The binder covers a largely hydrophobic surface of the polyhydroxyalkanoic acid system protein from Sphingomonadaceae, formed by strands, helices and loops and bordered by charged side chains. It is a helical minibinder of 84 residues. All structures and binding outcomes here are computed predictions, not measurements.

Target sequence: MATPTIIEIPHNLGRDEARRRMAAGIGKLASHIPGGAATVTHSWPSQDQLSLTVTTMGVEVPCTVDAQDTRLRVTLQLPAMLGLMSGPIKAIVQKQGERLLLDKKPDQTA

Starting binder: SRRERLIRRLKRKRKENKSPAVRNMLQFLIEVAEDLEPDPGLDEMIDILEEVMEVVLKFPSPELAAGLASVRALVNLIRYVFSN

This is the structural model for those sequences.
Amino acid sequence: MATPTIIEIPHNLGRDEARRRMAAGIGKLASHIPGGAATVTHSWPSQDQLSLTVTTMGVEVPCTVDAQDTRLRVTLQLPAMLGLMSGPIKAIVQKQGERLLLDKKPDQTA
Amino acid sequence: SRRERLIRRLKRKRKENKSPAVRNMLQFLIEVAEDLEPDPGLDEMIDILEEVMEVVLKFPSPELAAGLASVRALVNLIRYVFSN
Repeated sequence: MATPTIIEIPHNLGRDEARRRMAAGIGKLASHIPGGAATVTHSWPSQDQLSLTVTTMGVEVPCTVDAQDTRLRVTLQLPAMLGLMSGPIKAIVQKQGERLLLDKKPDQTA
Repeated sequence: SRRERLIRRLKRKRKENKSPAVRNMLQFLIEVAEDLEPDPGLDEMIDILEEVMEVVLKFPSPELAAGLASVRALVNLIRYVFSN
């Protein structure tokens, strides 16, 4: 049984703007998959939660993105067979999401 | 630079490999590596990418391809949300 991986990515867009951008983005993502190697299907279980399933070579990976006021809460249900690789794979999403915050970082006292 | 050496190695391995699935997985790792910046997490990300590359090359699987494809889709969606 696969345990969902949870990733939280902060933002300063507000929930409504994040939702609008998610709706626009999923439409563009679904229409263009490089190489045709994977398919993406999606639905909206609620106003602010996007569900997507990425399928490649017969393997499905359910994902959700929940738009919250100050963060995106992302889940991935990675195949249990990945074992120890699930950590490195999660880290890619976390680090890339954090990097997309382009605001000048405030100084922090050590 | 470790990042530049990683990118060159990924591109060489991708060019050498005939499997479309492996080539796609390596292409995603190249995209991530090219986006890395010199911040405190740089070396950790390079280590992560090298670990994933070794598994892609030695033990490719449909599950690994699907895991990386799902991450690629999520990263692209998140990029769209944060860019105008």

The binder's helix 4 makes most of the contacts, while helices 2 and 3 meet the target's helical stretch from Met85 to Arg99. Each trial applies replacements to the running best, initially the starting binder.

## Trial 1

Glu37→Lys/Asn84→Tyr seems to leave predicted affinity intact. Lys37, in a binder loop, gives up a salt bridge to target Arg99 but still lies against it, while the terminal Tyr84 settles on target Arg21. The salt bridge may be dispensable, or the new packing may offset its loss.

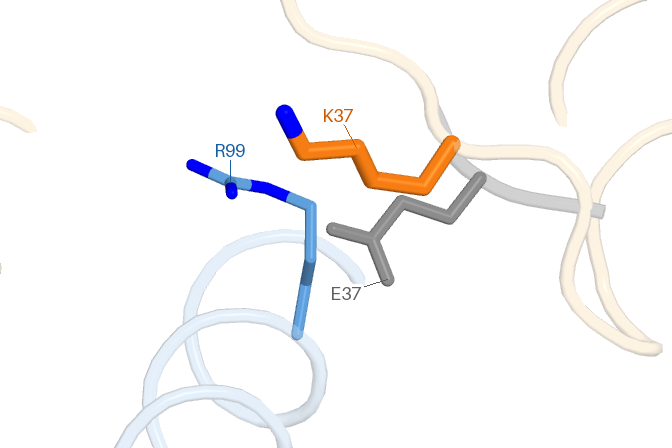
Glu37→Lys beside target Arg99, with the old side chain gray, the new one orange and target residues blue. In every panel, a dashed line is a polar contact in that particular model; a bond that most other predictions lack is treated as absent in the text.

## Trial 2

With Glu44→Tyr/Met45→Tyr/Ala69→Thr/Tyr80→Gln, the modelled complex seems just as tightly bound. In helix 3, Tyr45 keeps methionine's contacts with target Ile92 and Lys95. The salt bridge to that lysine passes from binder Glu44 to Asp39, which may cushion the change.

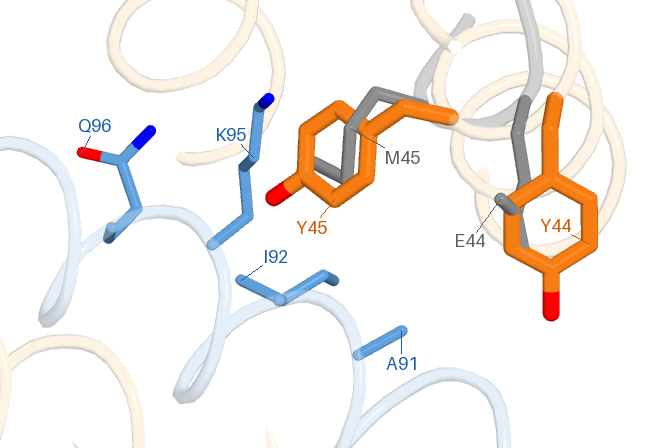
Glu44→Tyr/Met45→Tyr near target Ala91, Ile92 and Lys95.

## Trial 3

According to the structural model, Ala69→Gln/Tyr80→Met leaves binding unaffected. The longer Gln69 reaches target Ala38 and Thr56, and Met80 stays on target Gly25 and Lys28. Both helix 4 positions appear tolerant.

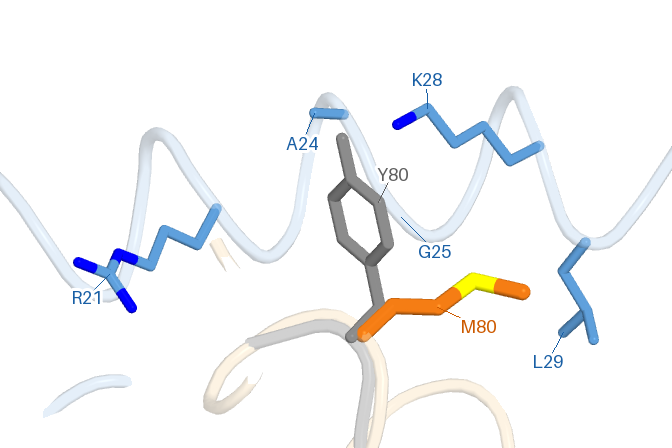
Tyr80→Met near target Ala24, Gly25 and Lys28.

## Trial 4

Under Leu68→Tyr/Val71→Ala/Phe82→Val/Ser83→Trp, predicted affinity does not move. Ala71 withdraws from target Ile89, Ile92 and Val93, while Tyr68 gains contact with Ile89, possibly compensating. Val82 keeps a nonpolar side chain against target Leu100 and Leu101.

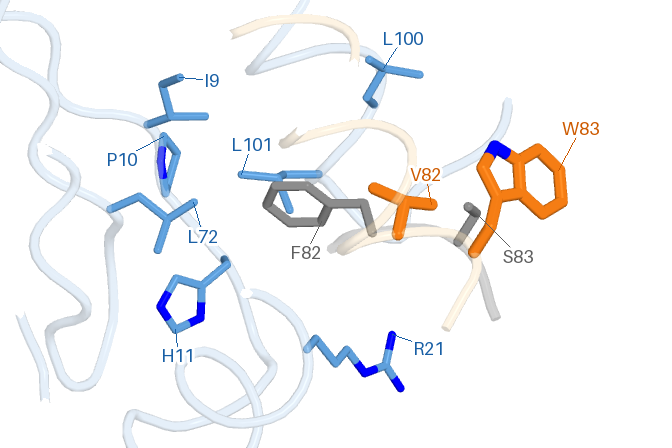
Phe82→Val/Ser83→Trp near target Arg21, Leu100 and Leu101.

## Trial 5

Ala21→Ser/Val75→Phe has a neutral influence on predicted binding. Phe75 retains target Val93 and Gln96 and adds Ile92, which binder Val71 no longer contacts. The ring appears to redistribute packing without improving it.

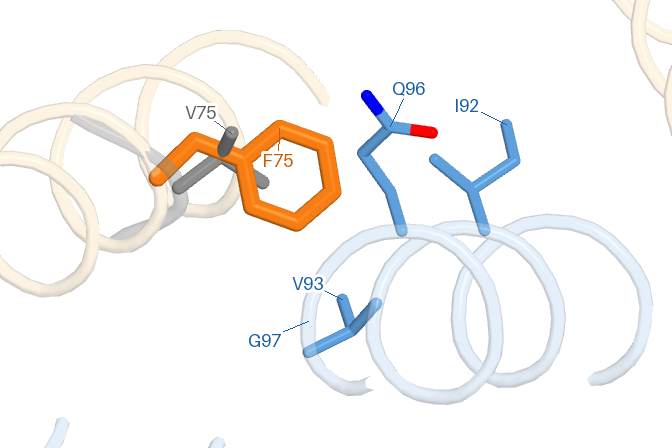
Val75→Phe near target Ile92, Val93 and Gln96.

## Trial 6

The Val71→Tyr/Ala73→Glu variant's predicted affinity is lower than that of the running best. Glu73 presses a carboxylate against target Leu29, Val40 and Val54, which alanine only grazed, and Tyr71 loses target Ile92. Burying a charge among nonpolar groups is a plausible cost, as is the tyrosine's bulk, but the trial does not separate them.

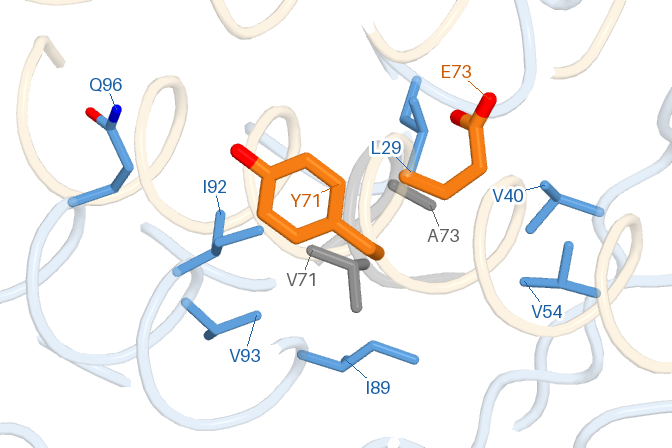
Val71→Tyr/Ala73→Glu near target Leu29, Val40, Val54 and Ile92.

## Trial 7

Glu51→Arg/Leu68→Lys seems to diminish predicted affinity sharply. The original residues only brush target Pro88 and Ile89, and neither new one holds a contact. Binder Met45 also leaves target Ile92 and Lys95. Positive charges beside this hydrophobic helix may disturb docking, although the small local changes do not explain so large a drop.

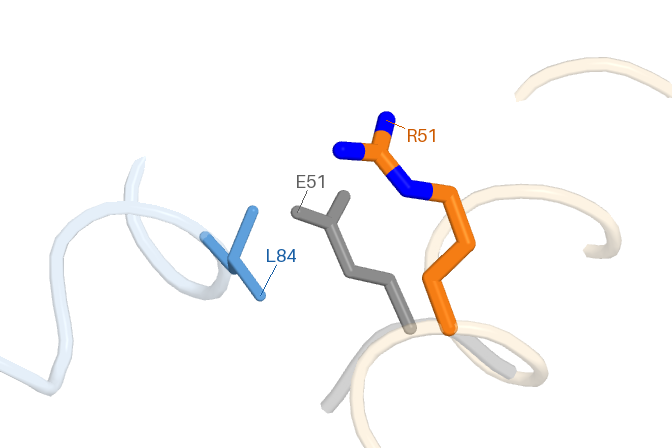
Glu51→Arg near target Leu84, with the old binder superimposed on the new pose.

## Trial 8

With Ser70→Ala, the modelled complex seems as tightly bound as before. Either side chain rests on the target's strand residues Val54 and Val61, so the hydroxyl appears unnecessary.

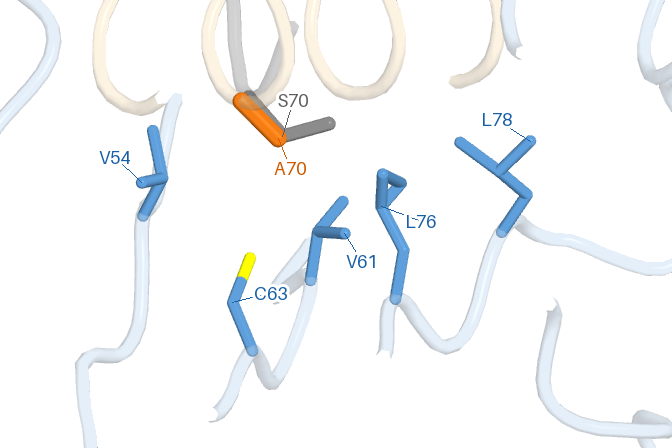
Ser70→Ala near target Val54 and Val61.

## Trial 9

According to the model, Phe28→Thr/Glu37→Asp/Pro62→Asp/Val71→Phe greatly decreases binding. In helix 2, Thr28 loses the ring's contact with target Ile92, while Asp37 preserves the salt bridge to target Arg99. Asp62 puts a charge against target Met57, and Phe71 brings more bulk to valine's site. Lost hydrophobic cover, misplaced charge and crowding could each contribute.

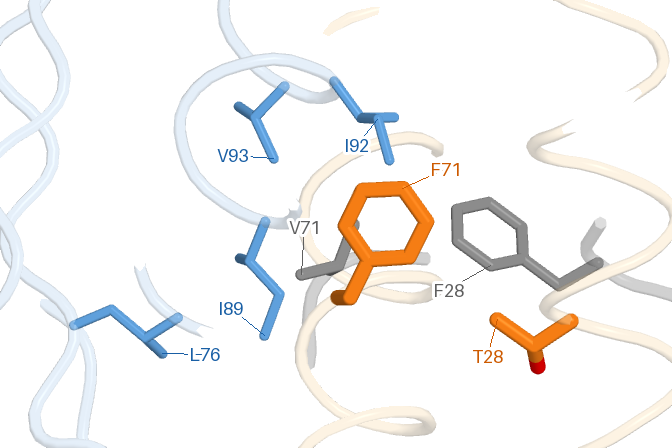
Phe28→Thr/Val71→Phe near target Ile89, Ile92 and Val93.

## Trial 10

Under Glu44→Tyr/Glu51→Tyr/Glu63→Thr/Val75→Asn, computed affinity moves downward. Tyr51 gains packing against target Met85 and Pro88, and Thr63 keeps glutamate's partners, but the polar Asn75 loses target Val93. Reduced hydrophobic contact at binder position 75 is one possible cause.

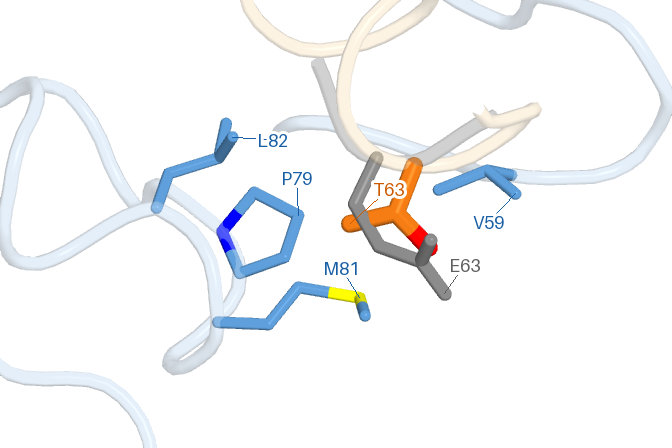
Glu63→Thr near target Pro79, Met81 and Leu82.

## Trial 11

Glu63→Asn/Ala66→Phe, early in helix 4, disfavors predicted binding. Asn63 keeps target Met81 but loses Pro79 and Leu82. Phe66 takes over target Met57 from binder Pro62, and contacts shift farther along the helix, suggesting that the pair alters how it seats.

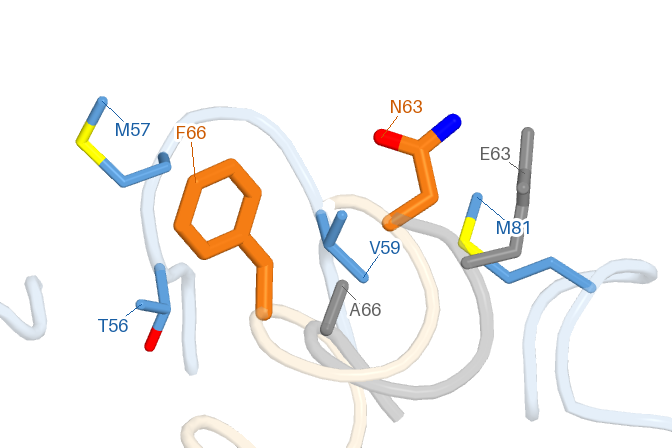
Glu63→Asn/Ala66→Phe near target Met57, Val59 and Met81, with the old binder superimposed on the new pose.

## Trial 12

The Val81→Ala variant's predicted affinity is higher, and it becomes the running best. Near the end of helix 4, Ala81 keeps the backbone hydrogen bond to target Arg21 and relinquishes target Met22. Its neighbor Phe82 now reaches target Ala18, so the smaller side chain may help by letting that ring settle more deeply.

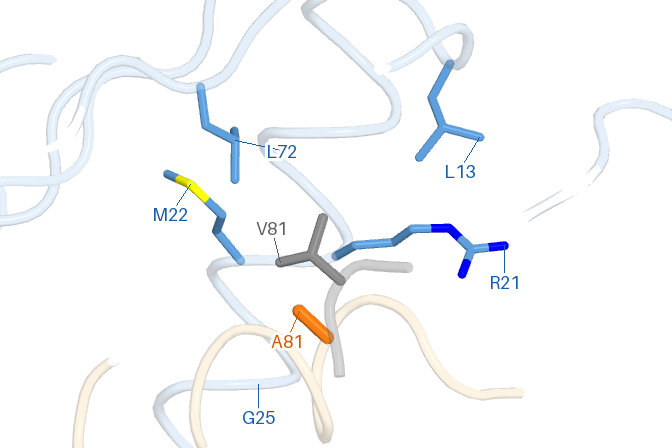
Val81→Ala near target Arg21 and Met22.

## Trial 13

Ser70→Ala/Ile78→Phe/Tyr80→Thr/Ser83→Gly seems to enhance predicted affinity, and all four are carried forward. Phe78 adds target Ile9 and Val93 to isoleucine's contacts, and Thr80 forms a hydrogen bond to the backbone of target Gly25, although Ala81 loses its bond to target Arg21. Fuller hydrophobic packing and the new bond are plausible contributors, given that Ser70→Ala alone is neutral in trial 8.

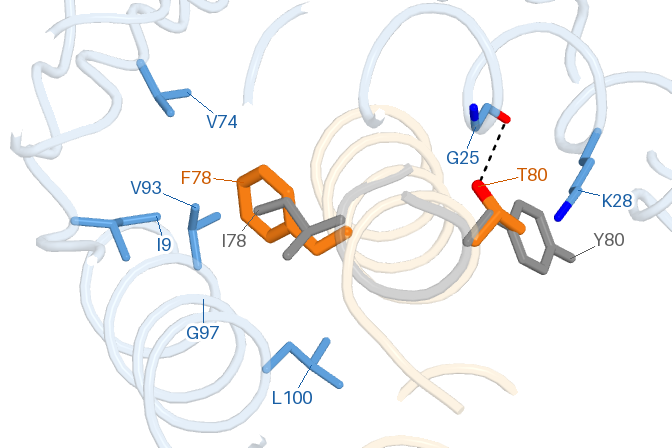
Ile78→Phe/Tyr80→Thr near target Ile9, Gly25 and Val93.

## Trial 14

With Asn76→Gln, the modelled complex seems no more or less tightly bound, so Asn76 stays. Both amides lie against target Leu29, and the extra methylene finds no new partner.

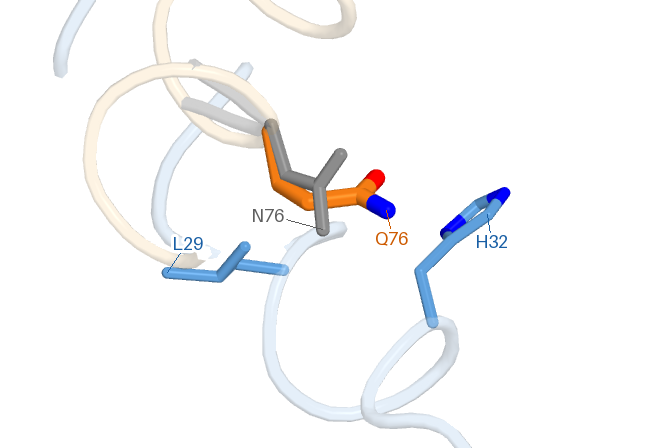
Asn76→Gln near target Leu29 and His32.

## Trial 15

According to the structural model, Phe82→His decreases binding. In the running best, Phe82 occupies a pocket formed by target Leu13, Arg21, Met22, Leu72 and Leu101, whereas histidine only skims Arg21. The more polar ring appears poorly suited to this mostly hydrophobic site.

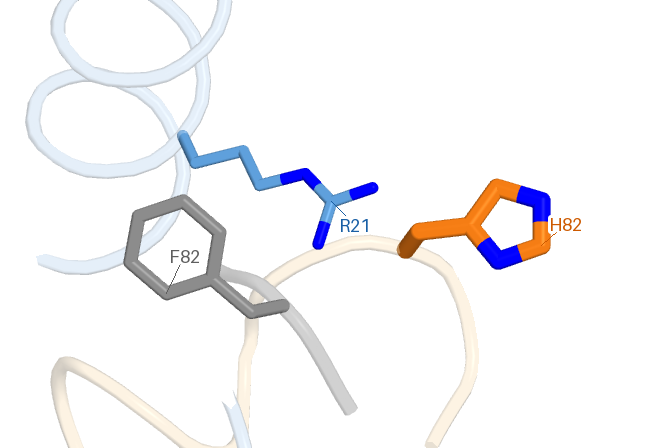
Phe82→His near target Arg21, with the old binder superimposed on the new pose.

## Trial 16

Under Ala73→Tyr/Val75→Asn/Ala81→Tyr/Phe82→Asp, predicted affinity falls. Asp82 leaves the pocket for target Lys104, and Tyr81 takes its place. Tyr73 gains hydrophobic contacts and Asn75 hydrogen-bonds to target Gln96, but binder Leu74 loses target Cys63 and Val74. The added contacts may fail to repay this weaker seating on the strands.

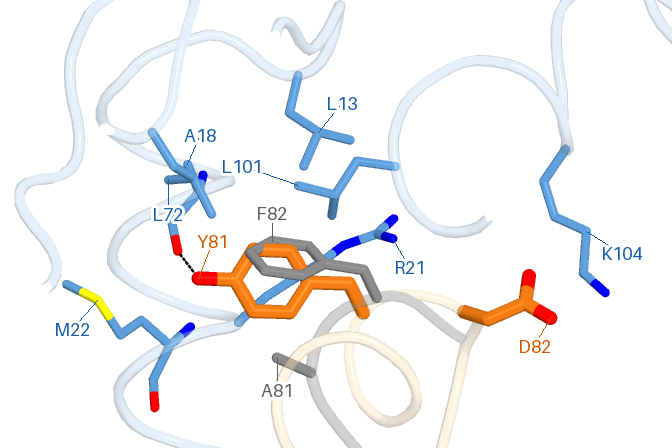
Ala81→Tyr/Phe82→Asp near target Leu13, Met22, Leu101 and Lys104.

## Trial 17

Val71→Ala/Arg79→Lys, within helix 4, favors predicted binding and gives a new running best. Ala71 itself makes little contact, but binder Leu68 now meets target Ile89 and binder Leu74 reaches target Val93. Lys79 stays on target Leu100, despite lying near the like-charged target Arg99. A small residue at 71 may let its neighbors pack more closely, although it brings no net gain among the replacements of trial 4 and is never tested alone.

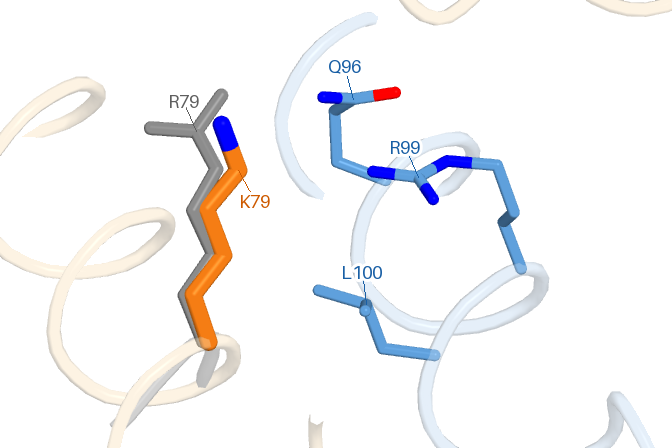
Arg79→Lys near target Gln96, Arg99 and Leu100.

## Trial 18

Seemingly, the Met45→Phe/Leu49→Met variant's predicted affinity matches that of the running best, and the pair is not kept. In helix 3, Phe45 adds target Ala91 while Met49 loses target Ile92, changes that may cancel.

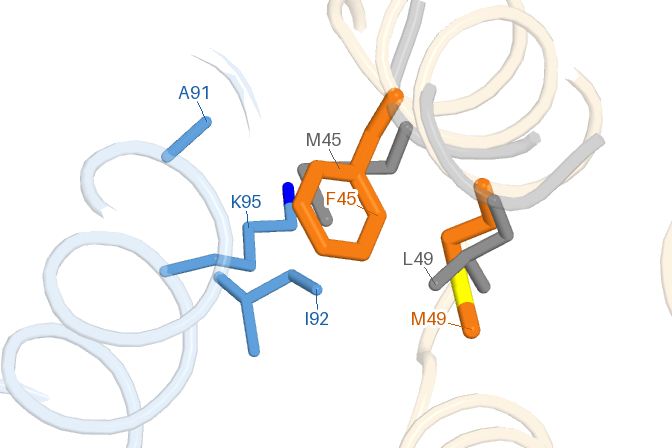
Met45→Phe/Leu49→Met near target Ala91, Ile92 and Lys95.

## The final design

The best design overall comes from trial 17 and is predicted to bind far better than the start. It carries Ser70→Ala/Val71→Ala/Ile78→Phe/Arg79→Lys/Tyr80→Thr/Val81→Ala/Ser83→Gly.

Final binder: SRRERLIRRLKRKRKENKSPAVRNMLQFLIEVAEDLEPDPGLDEMIDILEEVMEVVLKFPSPELAAGLAAARALVNLFKTAFGN

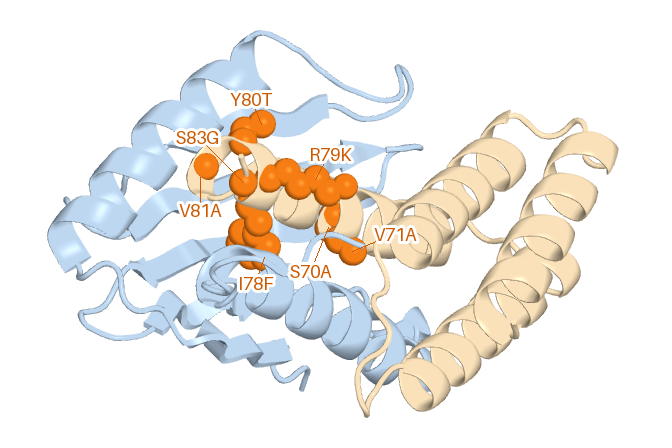
The final complex, with the target pale blue, the binder pale orange and side chains that differ from the start as orange spheres.

## What the target wants

The predictions favor a binder whose helix 4 combines large hydrophobic anchors with small neighbors. Leu74 lies on the target's strands, Leu77 on target Gly25 and Ile26, Phe78 between target Ile9 and Val93, and Phe82 in the pocket around target Met22. Single replacements support alanine over valine at binder position 81 and phenylalanine over histidine at 82. Ala71, Phe78, Lys79 and the hydrogen-bonding Thr80 are favored only as parts of combinations, while position 70 accepts serine or alanine.

Alongside this helix, the favored design keeps nonpolar residues at binder positions 28, 32, 45, 48, 52 and 55 over target Met85, Pro88 and Ile92, with acidic residues near target Lys95 and Arg99. Individual salt bridges appear replaceable.

The predictions argue against polar residues at binder position 82. With less certainty, because these replacements come in groups, they also disfavor aromatic bulk at 66 and 71, charge at 62, 68 and 73, asparagine at 75, shortening Glu63 and removing the ring at 28.